Nanobody substitutions against cryptophyte ribosomal protein L30

The target was 60S ribosomal protein L30 from Cryptophyceae, a component of the large ribosomal subunit. The site considered here combined helical residues near both ends of the chain with loops, a short stretch of strand and further helical residues from between them.

Target sequence: METKKTKHVLDSFKTRLNLVIKNGRFSIGYKTTIKLLKKGKCKLVIIANNCLSYRRLELEYYAMLNKCPVNHFFGDNIHLGNICGKPFGSCCFGILDSGNVDVSTFFE

Starting binder, a 125-residue nanobody (VHH): QVQLVESGGGSVQAGGSLRLSCAASGQTSSIKIWGWFRQAPGKEREGVAALLSDGSSTYYADSVKGRFTVSLDNAKNTVYLQMNSLKPEDTALYYCAAIDLPFVPRVTPKNFDYWGQGTQVTVSA

Predicted starting complex, target first:
């Protein structure tokens, strides 16, 4: 019973990200994400827990200035990359257009 | 299955310190994330701290950063929460939680599977 809750949490988060990748607009990686965040293009930024402190603080700062919510993903960059269907790690993921996914569901 | 038992709660004056312990039993080798949560009367249960079982990463709520430290003794299957510079606002029932996944989308109660029954911490002015 407790294991079913854990599986549902993973499946739901992964499903929402995959829908954004298929139907929306997004960025993967620090360099691309920080550029778009500075331009005010991001509706949400997901930051991995092992993101380098300098990068994390910069992402958080510009997210605050642009009123962009931040999801502090508790997991490393490899896990975040894998959830996004990439064979490489990424310390952050930006959502520019969530498509038919409500961005608020990433804060559930 | 995993069972979690908290201890170390109590009453302390503001500025004091307490150390909470959470001992795990059962299939403890499956645990990948340990968490501490708290619930003040009339408030929602909130994440306080979390730690990956391999020690590679920690999480702290902004309200406790610099004052609380989470640590793990894998040999004893016990996670600790060192609480320093305690404030009346820290008064709450503190829960230990765990999950056998190496990540969660957010440190929130619905993302953890195993729970203890809680230990009370009361901080007087």
């Amino acid at each position: 019973m407790e294991t079913k809750k854990t599986k549902h949490v993973l499946d739901s988060f992964k499903t929402r990200l995959n829908l954004v990748i298929k139907n929306g607009r997004f960025s993967i990686g620090y360099k691309t994400t920080i550029k778009l965040l500075k331009k005010g293009k991001c509706k949400l930024v997901i930051i991995a827990n092992n993101c380098l402190s300098y990068r994390r603080l910069e992402l958080e700062y510009y997210a605050m200035l642009n009123k962009c919510p931040v999801n502090h993903f508790f997991g490393d960059n490899i896990h975040l990359g894998n959830i996004c269907g990439k064979p490489f790690g990424s310390c952050c993921f930006g959502i520019l257009d969530s498509g038919n996914v409500d961005v608020s569901t990433f804060f559930e | 299955q995993v069972q979690l038992v908290e201890s170390g709660g109590g009453s302390v004056q503001a500025g004091g310190s307490l150390r909470l312990s959470c001992a795990a039993s059962g299939q403890t080798s499956s645990i990948k994330i340990w968490g501490w949560f708290r619930q003040a009367p009339g408030k929602e249960r909130e994440g306080v701290a979390a730690l990956l079982s391999d020690g590679s990463s920690t999480y702290y709520a902004d309200s406790v950063k610099g004052r609380f430290t989470v640590s793990l003794d894998n040999a004893k299957n016990t996670v600790y929460l060192q609480m320093n510079s305690l404030k009346p606002e820290d008064t709450a029932l503190y829960y230990c939680a765990a999950i056998d996944l190496p990540f969660v989308p957010r440190v929130t109660p619905k993302n953890f599977d195993y729970w203890g029954q809680g230990t009370q911490v009361t901080v007087s002015a």

Residues were numbered sequentially along each chain, not by an antibody scheme. All structures were modelled, and every effect on binding was a computational judgement of the predicted interface, not a measurement. Each round was built on the best design so far and compared with it, beginning with the starting nanobody, which could not be placed reliably on the target.

Round 1. Phe103→Leu/Tyr114→Phe, both in the binder's CDR3, ranked lower than the starting design. The first substitution traded an aromatic ring for a smaller aliphatic group, and the second removed a hydroxyl capable of hydrogen bonding. Neither design had a dependable pose, so no contact could account for the difference.

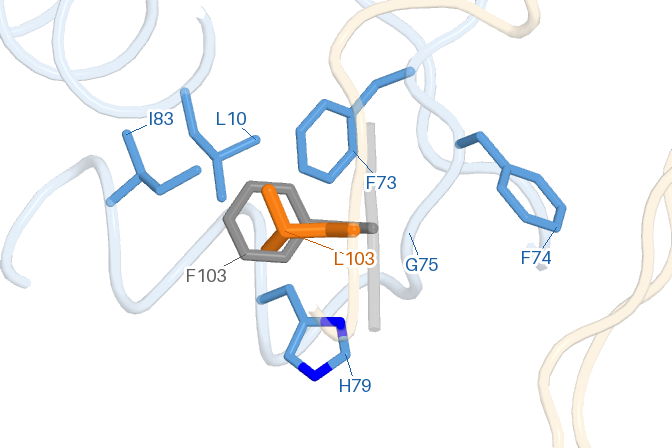
Phe103→Leu with target Leu10, Phe73, Phe74, His79 and Ile83, showing the old side chain in gray, the new one in orange and target residues in blue. In every panel, a dashed line is a polar contact in that particular model; the text follows the consensus of the predictions, so the two can differ.

Round 2. Ile99→Thr/Pro105→Ile was predicted to diminish binding. In CDR3, threonine made position 99 smaller and more polar, while isoleucine lifted the backbone restraint of the proline ring. The binder's placement was uncertain before and after, leaving the cause open, and the starting design stayed.

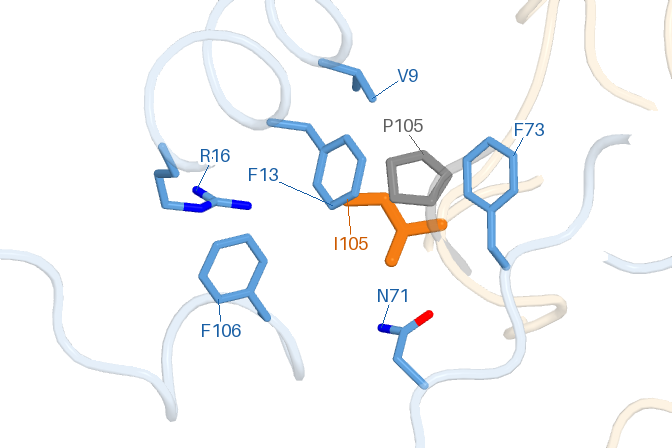
Pro105→Ile with target Val9, Phe13, Arg16, Asn71, Phe73 and Phe106.

Round 3. With Tyr59→Leu/Leu101→Phe, computed binding went down. The pair took an aromatic ring out of CDR2 and put one into CDR3. No trustworthy interface emerged to interpret, and both substitutions were dropped.

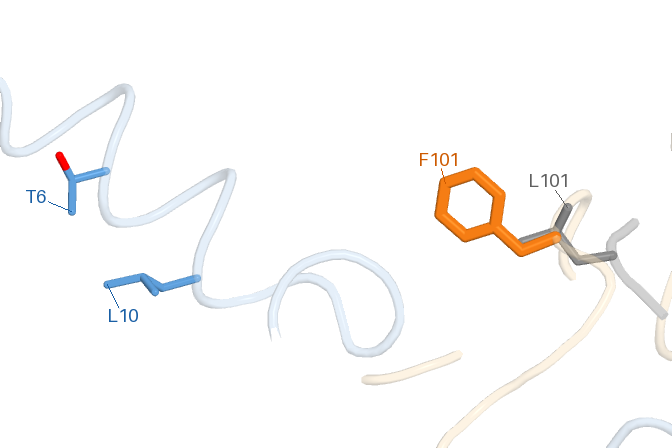
Leu101→Phe with target Thr6 and Leu10.

Round 4. Leu101→Ile/Phe103→Glu had a negative predicted effect and was set aside. Isoleucine moved a branch closer to the CDR3 backbone, and glutamate replaced a hydrophobic ring with a charge. Such a charge is generally costly to bury, but without a settled pose this explanation remained a guess.

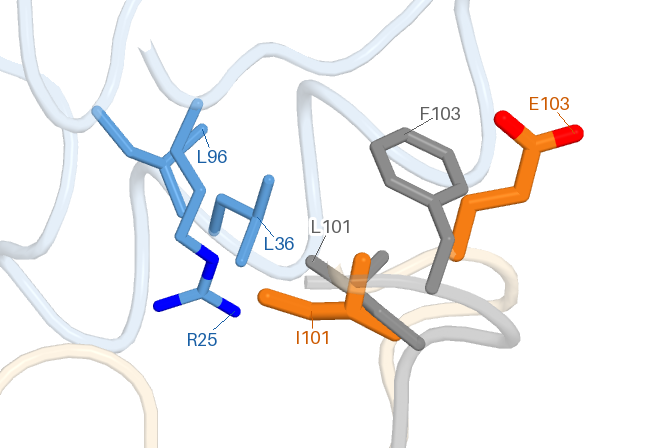
Leu101→Ile/Phe103→Glu, with the old binder laid onto the new pose and target Arg25, Leu36 and Leu96 drawn.

Round 5. Ile99→Asp/Leu101→Ser was expected to hurt binding. Two hydrophobic CDR3 side chains became short and polar, one of them charged. The nanobody still had no well-defined position from which to read a cause, and the starting sequence remained the best design so far.

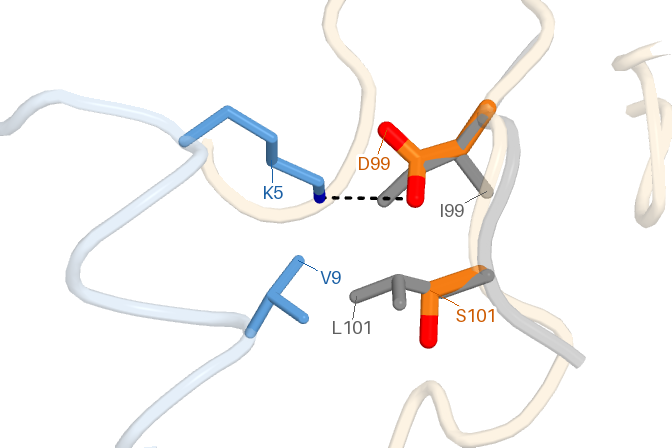
Ile99→Asp/Leu101→Ser, with the old binder laid onto the new pose and target Lys5 and Val9 drawn.

Round 6. Thr108→Ser/Asn111→Ser ranked higher, and both CDR3 substitutions were carried forward. The binder now took up a credible pose, in which its Ser108 grazed target Glu108 and its Ser111 lightly met target Thr6 and Val9. These contacts seemed too slight to explain the gain. The smaller side chains may instead have let the loop settle, though neither was tested alone.

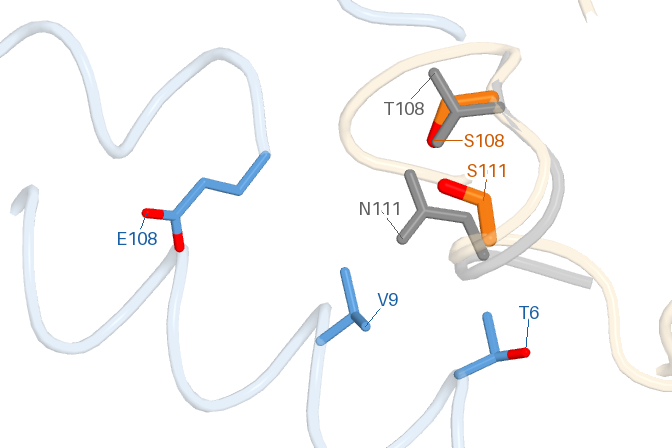
Thr108→Ser/Asn111→Ser with target Thr6, Val9 and Glu108.

Round 7. Pro105→Phe lowered computed binding and was not kept. This CDR3 proline had rested against Val9, Leu10 and Phe13, a hydrophobic face of the target's N-terminal helix. With phenylalanine the pose became unreliable again, suggesting that hydrophobicity was not enough and that proline's compactness or rigidity mattered.

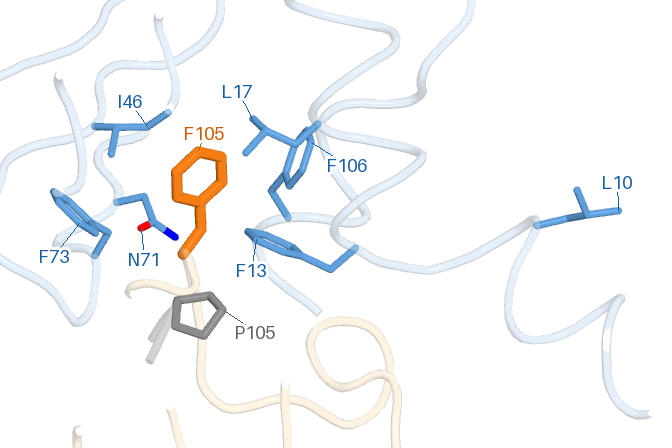
Pro105→Phe with target residues including Leu10, Phe13, Leu17, Phe73 and Phe106.

Round 8. Ile99→Val was predicted to boost binding greatly and joined the two serines in the best design so far. Valine, one carbon smaller, lay against target Thr6 just as isoleucine had. Elsewhere in CDR3, Pro105 lost its contact with target Val9 while retaining Leu10 and Phe13. The contacts did not explain so large a gain, although the smaller side chain may have let the loop sit more comfortably along the helix.

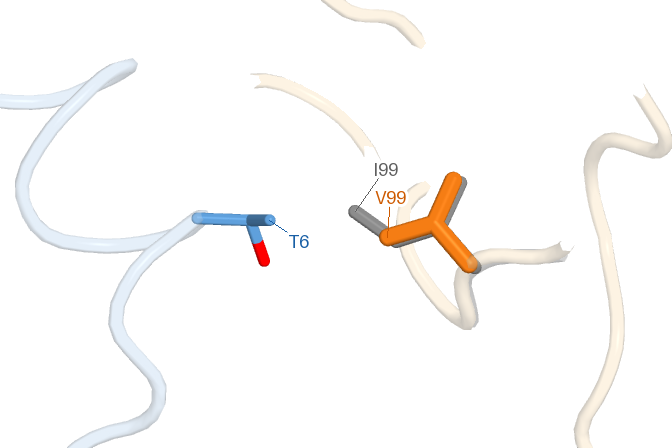
Ile99→Val with target Thr6.

Round 9. Ser57→Thr/Arg106→Thr ranked far lower and was discarded. In CDR2, Ser57 had hydrogen-bonded to target Asn49. In CDR3, Arg106 had lain against target Asn71 and Phe107 and hydrogen-bonded to the latter's backbone. The variant could no longer be placed with confidence. Threonine probably lacked the reach to replace arginine, but the added methyl at position 57 could also have contributed.

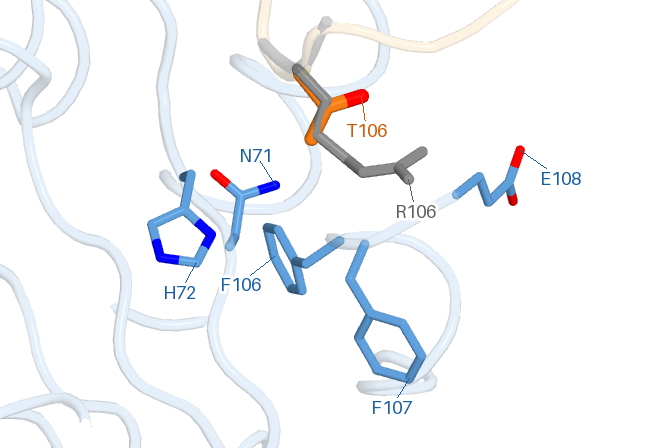
Arg106→Thr with target Asn71, His72, Phe106, Phe107 and Glu108.

Round 10. Pro105→Phe, this time in the design carrying Val99, had a strongly negative predicted effect and was rejected. Proline had nestled against target Leu10 and Phe13, and replacing it again left the pose undefined. Seeing this in two backgrounds strengthened the inference that the spot suited a small, rigid residue better than a bulky aromatic one.

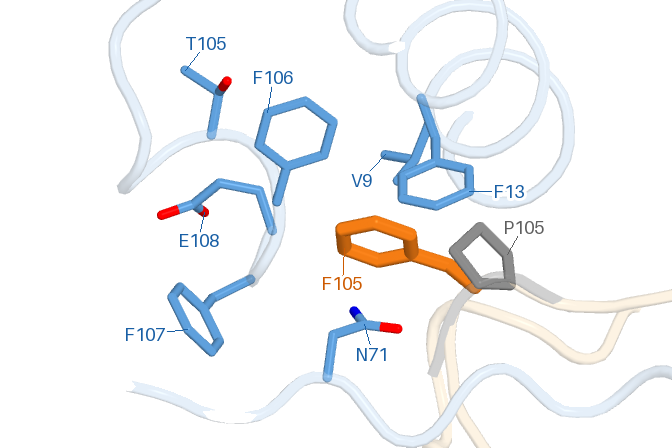
Pro105→Phe with target residues including Val9, Phe13, Asn71, Phe106 and Phe107.

Round 11. With Ile33→Met/Tyr59→Leu, computed binding fell sharply, and neither substitution was kept. Ile33 in CDR1 and Tyr59 in CDR2 had both pressed against target Phe74, and their replacements did too, while binder Pro105 regained target Val9. The preserved contacts offered no clear cause. Possibly a branched isoleucine and a flat tyrosine fitted the target's ring more closely than flexible methionine and nonaromatic leucine.

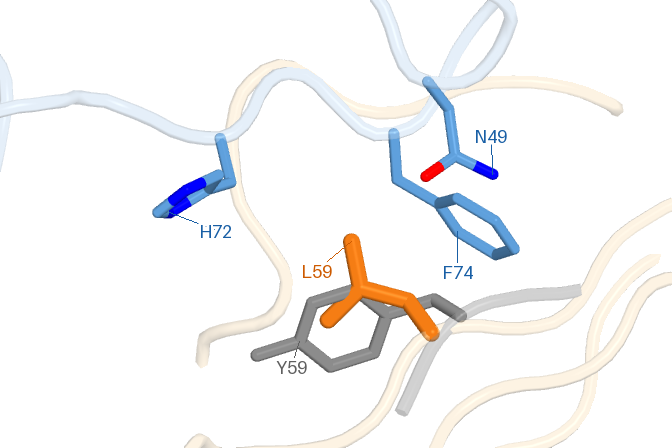
Tyr59→Leu with target Asn49, His72 and Phe74.

Round 12. Leu51→Phe left predicted binding essentially unchanged. Both versions of this CDR2 residue made only glancing contact with target Phe74, so the larger ring apparently added little useful surface. Leucine was retained.

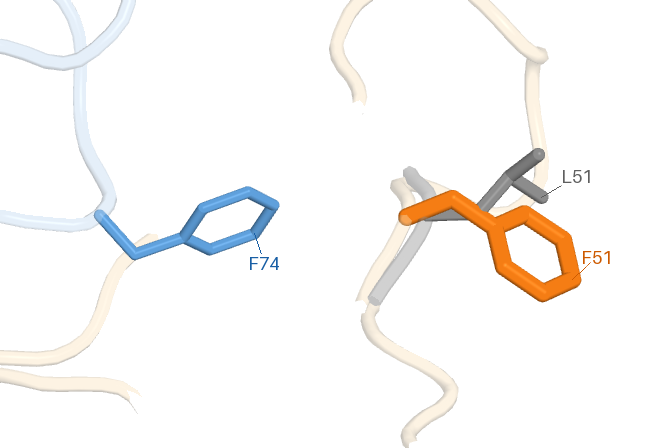
Leu51→Phe with target Phe74.

Round 13. Leu52→Asn/Ser57→Met was expected to help binding substantially, and both CDR2 substitutions were carried forward. Leu52 had leaned on target Phe74, whereas Asn52 only brushed it. Met57 gave up serine's hydrogen bond to target Asn49 and instead lay across Asn49, Phe74 and Gly75. Binder Arg106 also lost contact with target Asn71. Methionine's long, pliable chain plausibly suited this loop surface, but its share of the gain could not be separated from asparagine's.

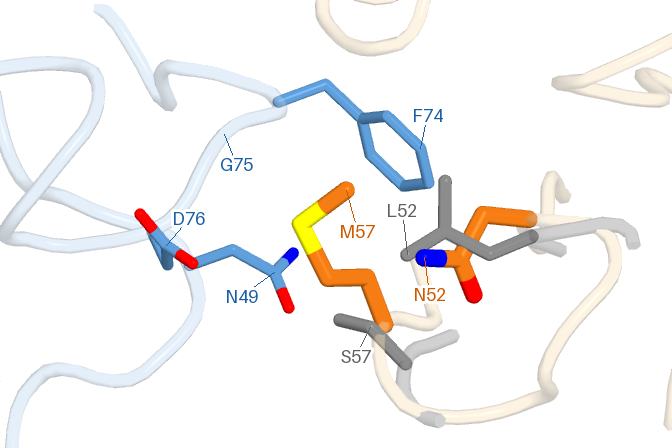
Leu52→Asn/Ser57→Met with target Asn49, Phe74, Gly75 and Asp76.

Round 14. Met57→Phe/Ser111→Ala ranked far below the best design so far and was dropped. Phe57 kept methionine's partners and also reached target Asp76 and His79, while Ala111, like serine, just skimmed target Thr6. Binder Leu101 gained target Leu10, and binder Pro105 regained target Val9. Broader contact therefore did not mean a better predicted interface. A rigid ring may have fitted poorly beside polar residues, or the lost serine hydroxyl may have supported CDR3.

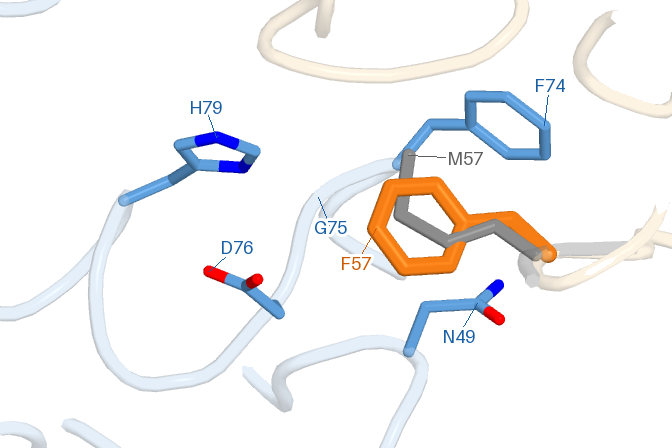
Met57→Phe with target Asn49, Phe74, Gly75, Asp76 and His79.

Round 15. Leu101→Ala/Phe112→Leu, in CDR3, was predicted to diminish binding and was not adopted. Leu101 had sat against target Thr6, whereas alanine only grazed Thr6 and Leu10. Phe112 had scarcely reached target Thr6, and Leu112 formed a backbone hydrogen bond to target Lys5. Backbone hydrogen bonds also appeared from binder Pro109 to target Lys5 and from binder Ser111 to target Thr6. Binder Pro105 regained target Val9, but binder Asp113 lost its packing against Thr6. The new bonds apparently did not compensate for looser packing around that threonine.

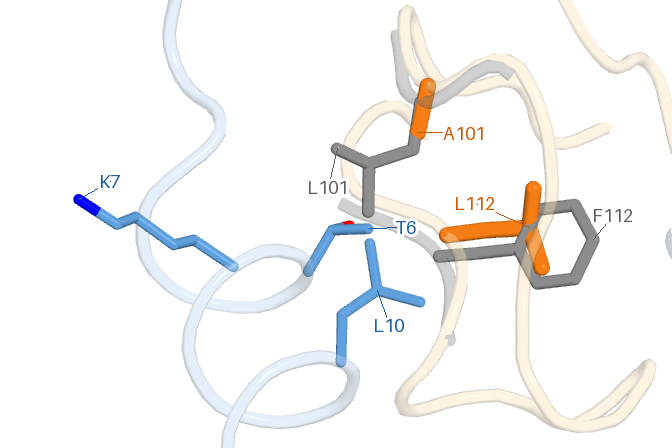
Leu101→Ala/Phe112→Leu with target Thr6, Lys7 and Leu10.

Round 16. Met57→Thr/Arg106→Ile sent computed binding steeply down and was discarded. Thr57 still met target Asn49 and Phe74 but no longer reached Gly75. Ile106 stayed against target Phe107, but its side chain could not donate arginine's hydrogen bond to that residue's backbone. Either loss could have driven the drop, which came even though binder Lys65, in the framework, no longer sat near the like charge of target Arg56.

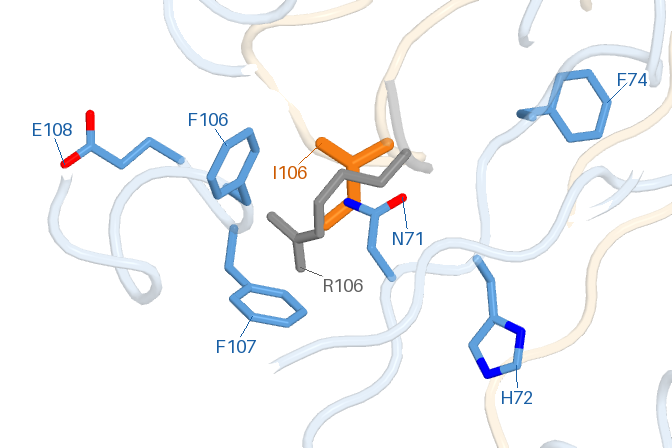
Arg106→Ile with target Asn71, His72, Phe74, Phe106, Phe107 and Glu108.

The best design overall came from round 13 and carried Leu52→Asn/Ser57→Met/Ile99→Val/Thr108→Ser/Asn111→Ser. It ranked far higher than the start, and its interface was predicted with confidence.

Final sequence: QVQLVESGGGSVQAGGSLRLSCAASGQTSSIKIWGWFRQAPGKEREGVAALNSDGSMTYYADSVKGRFTVSLDNAKNTVYLQMNSLKPEDTALYYCAAVDLPFVPRVSPKSFDYWGQGTQVTVSA

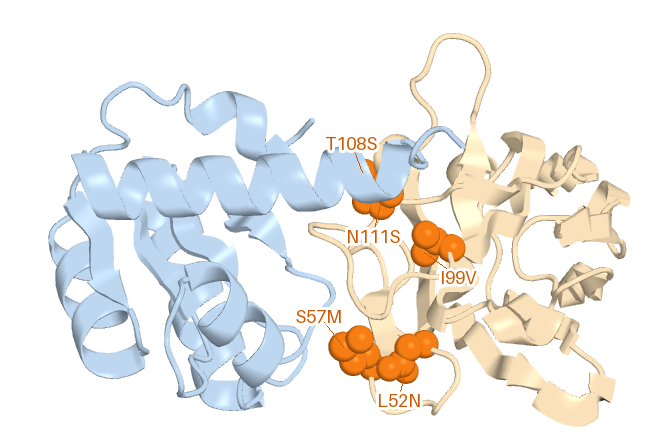
The whole final complex, with the target in pale blue, the binder in pale orange and the side chains that differ from the start as orange spheres.

The predictions favored a binder that surrounded target Phe74 with hydrophobic and aromatic side chains, supplied here by Ile33, Ala50, Met57, Tyr59, Val104 and Val107. Backbone hydrogen bonds joined binder Val104 to target Phe74 and binder Thr58 to target Asn49. At binder position 57, long, flexible methionine fared best, in company with Asn52. Designs with threonine or phenylalanine there ranked far lower, though each carried a second substitution.

Along the target's N-terminal helix, the predictions favored compact CDR3 residues: valine at 99 against target Thr6, proline at 105 against target Leu10 and Phe13, and serine at 111, introduced together with serine at 108. Binder Leu101 and Asp113 also covered target Thr6, and binder Tyr114 hydrogen-bonded to target Lys4. Binder Phe103 bridged target Leu10, Phe73, His79 and Ile83, while binder Arg106 provided a long hydrogen-bond donor to the backbone of target Phe107.

The clearest thing to avoid, by these predictions, was phenylalanine in place of binder Pro105. Paired substitutions argued more tentatively against replacing binder Tyr59, Leu101, Phe103 or Arg106, or making position 99 polar. Overall, the predictions appeared to favor side chains sized to their place over those that simply added contacts.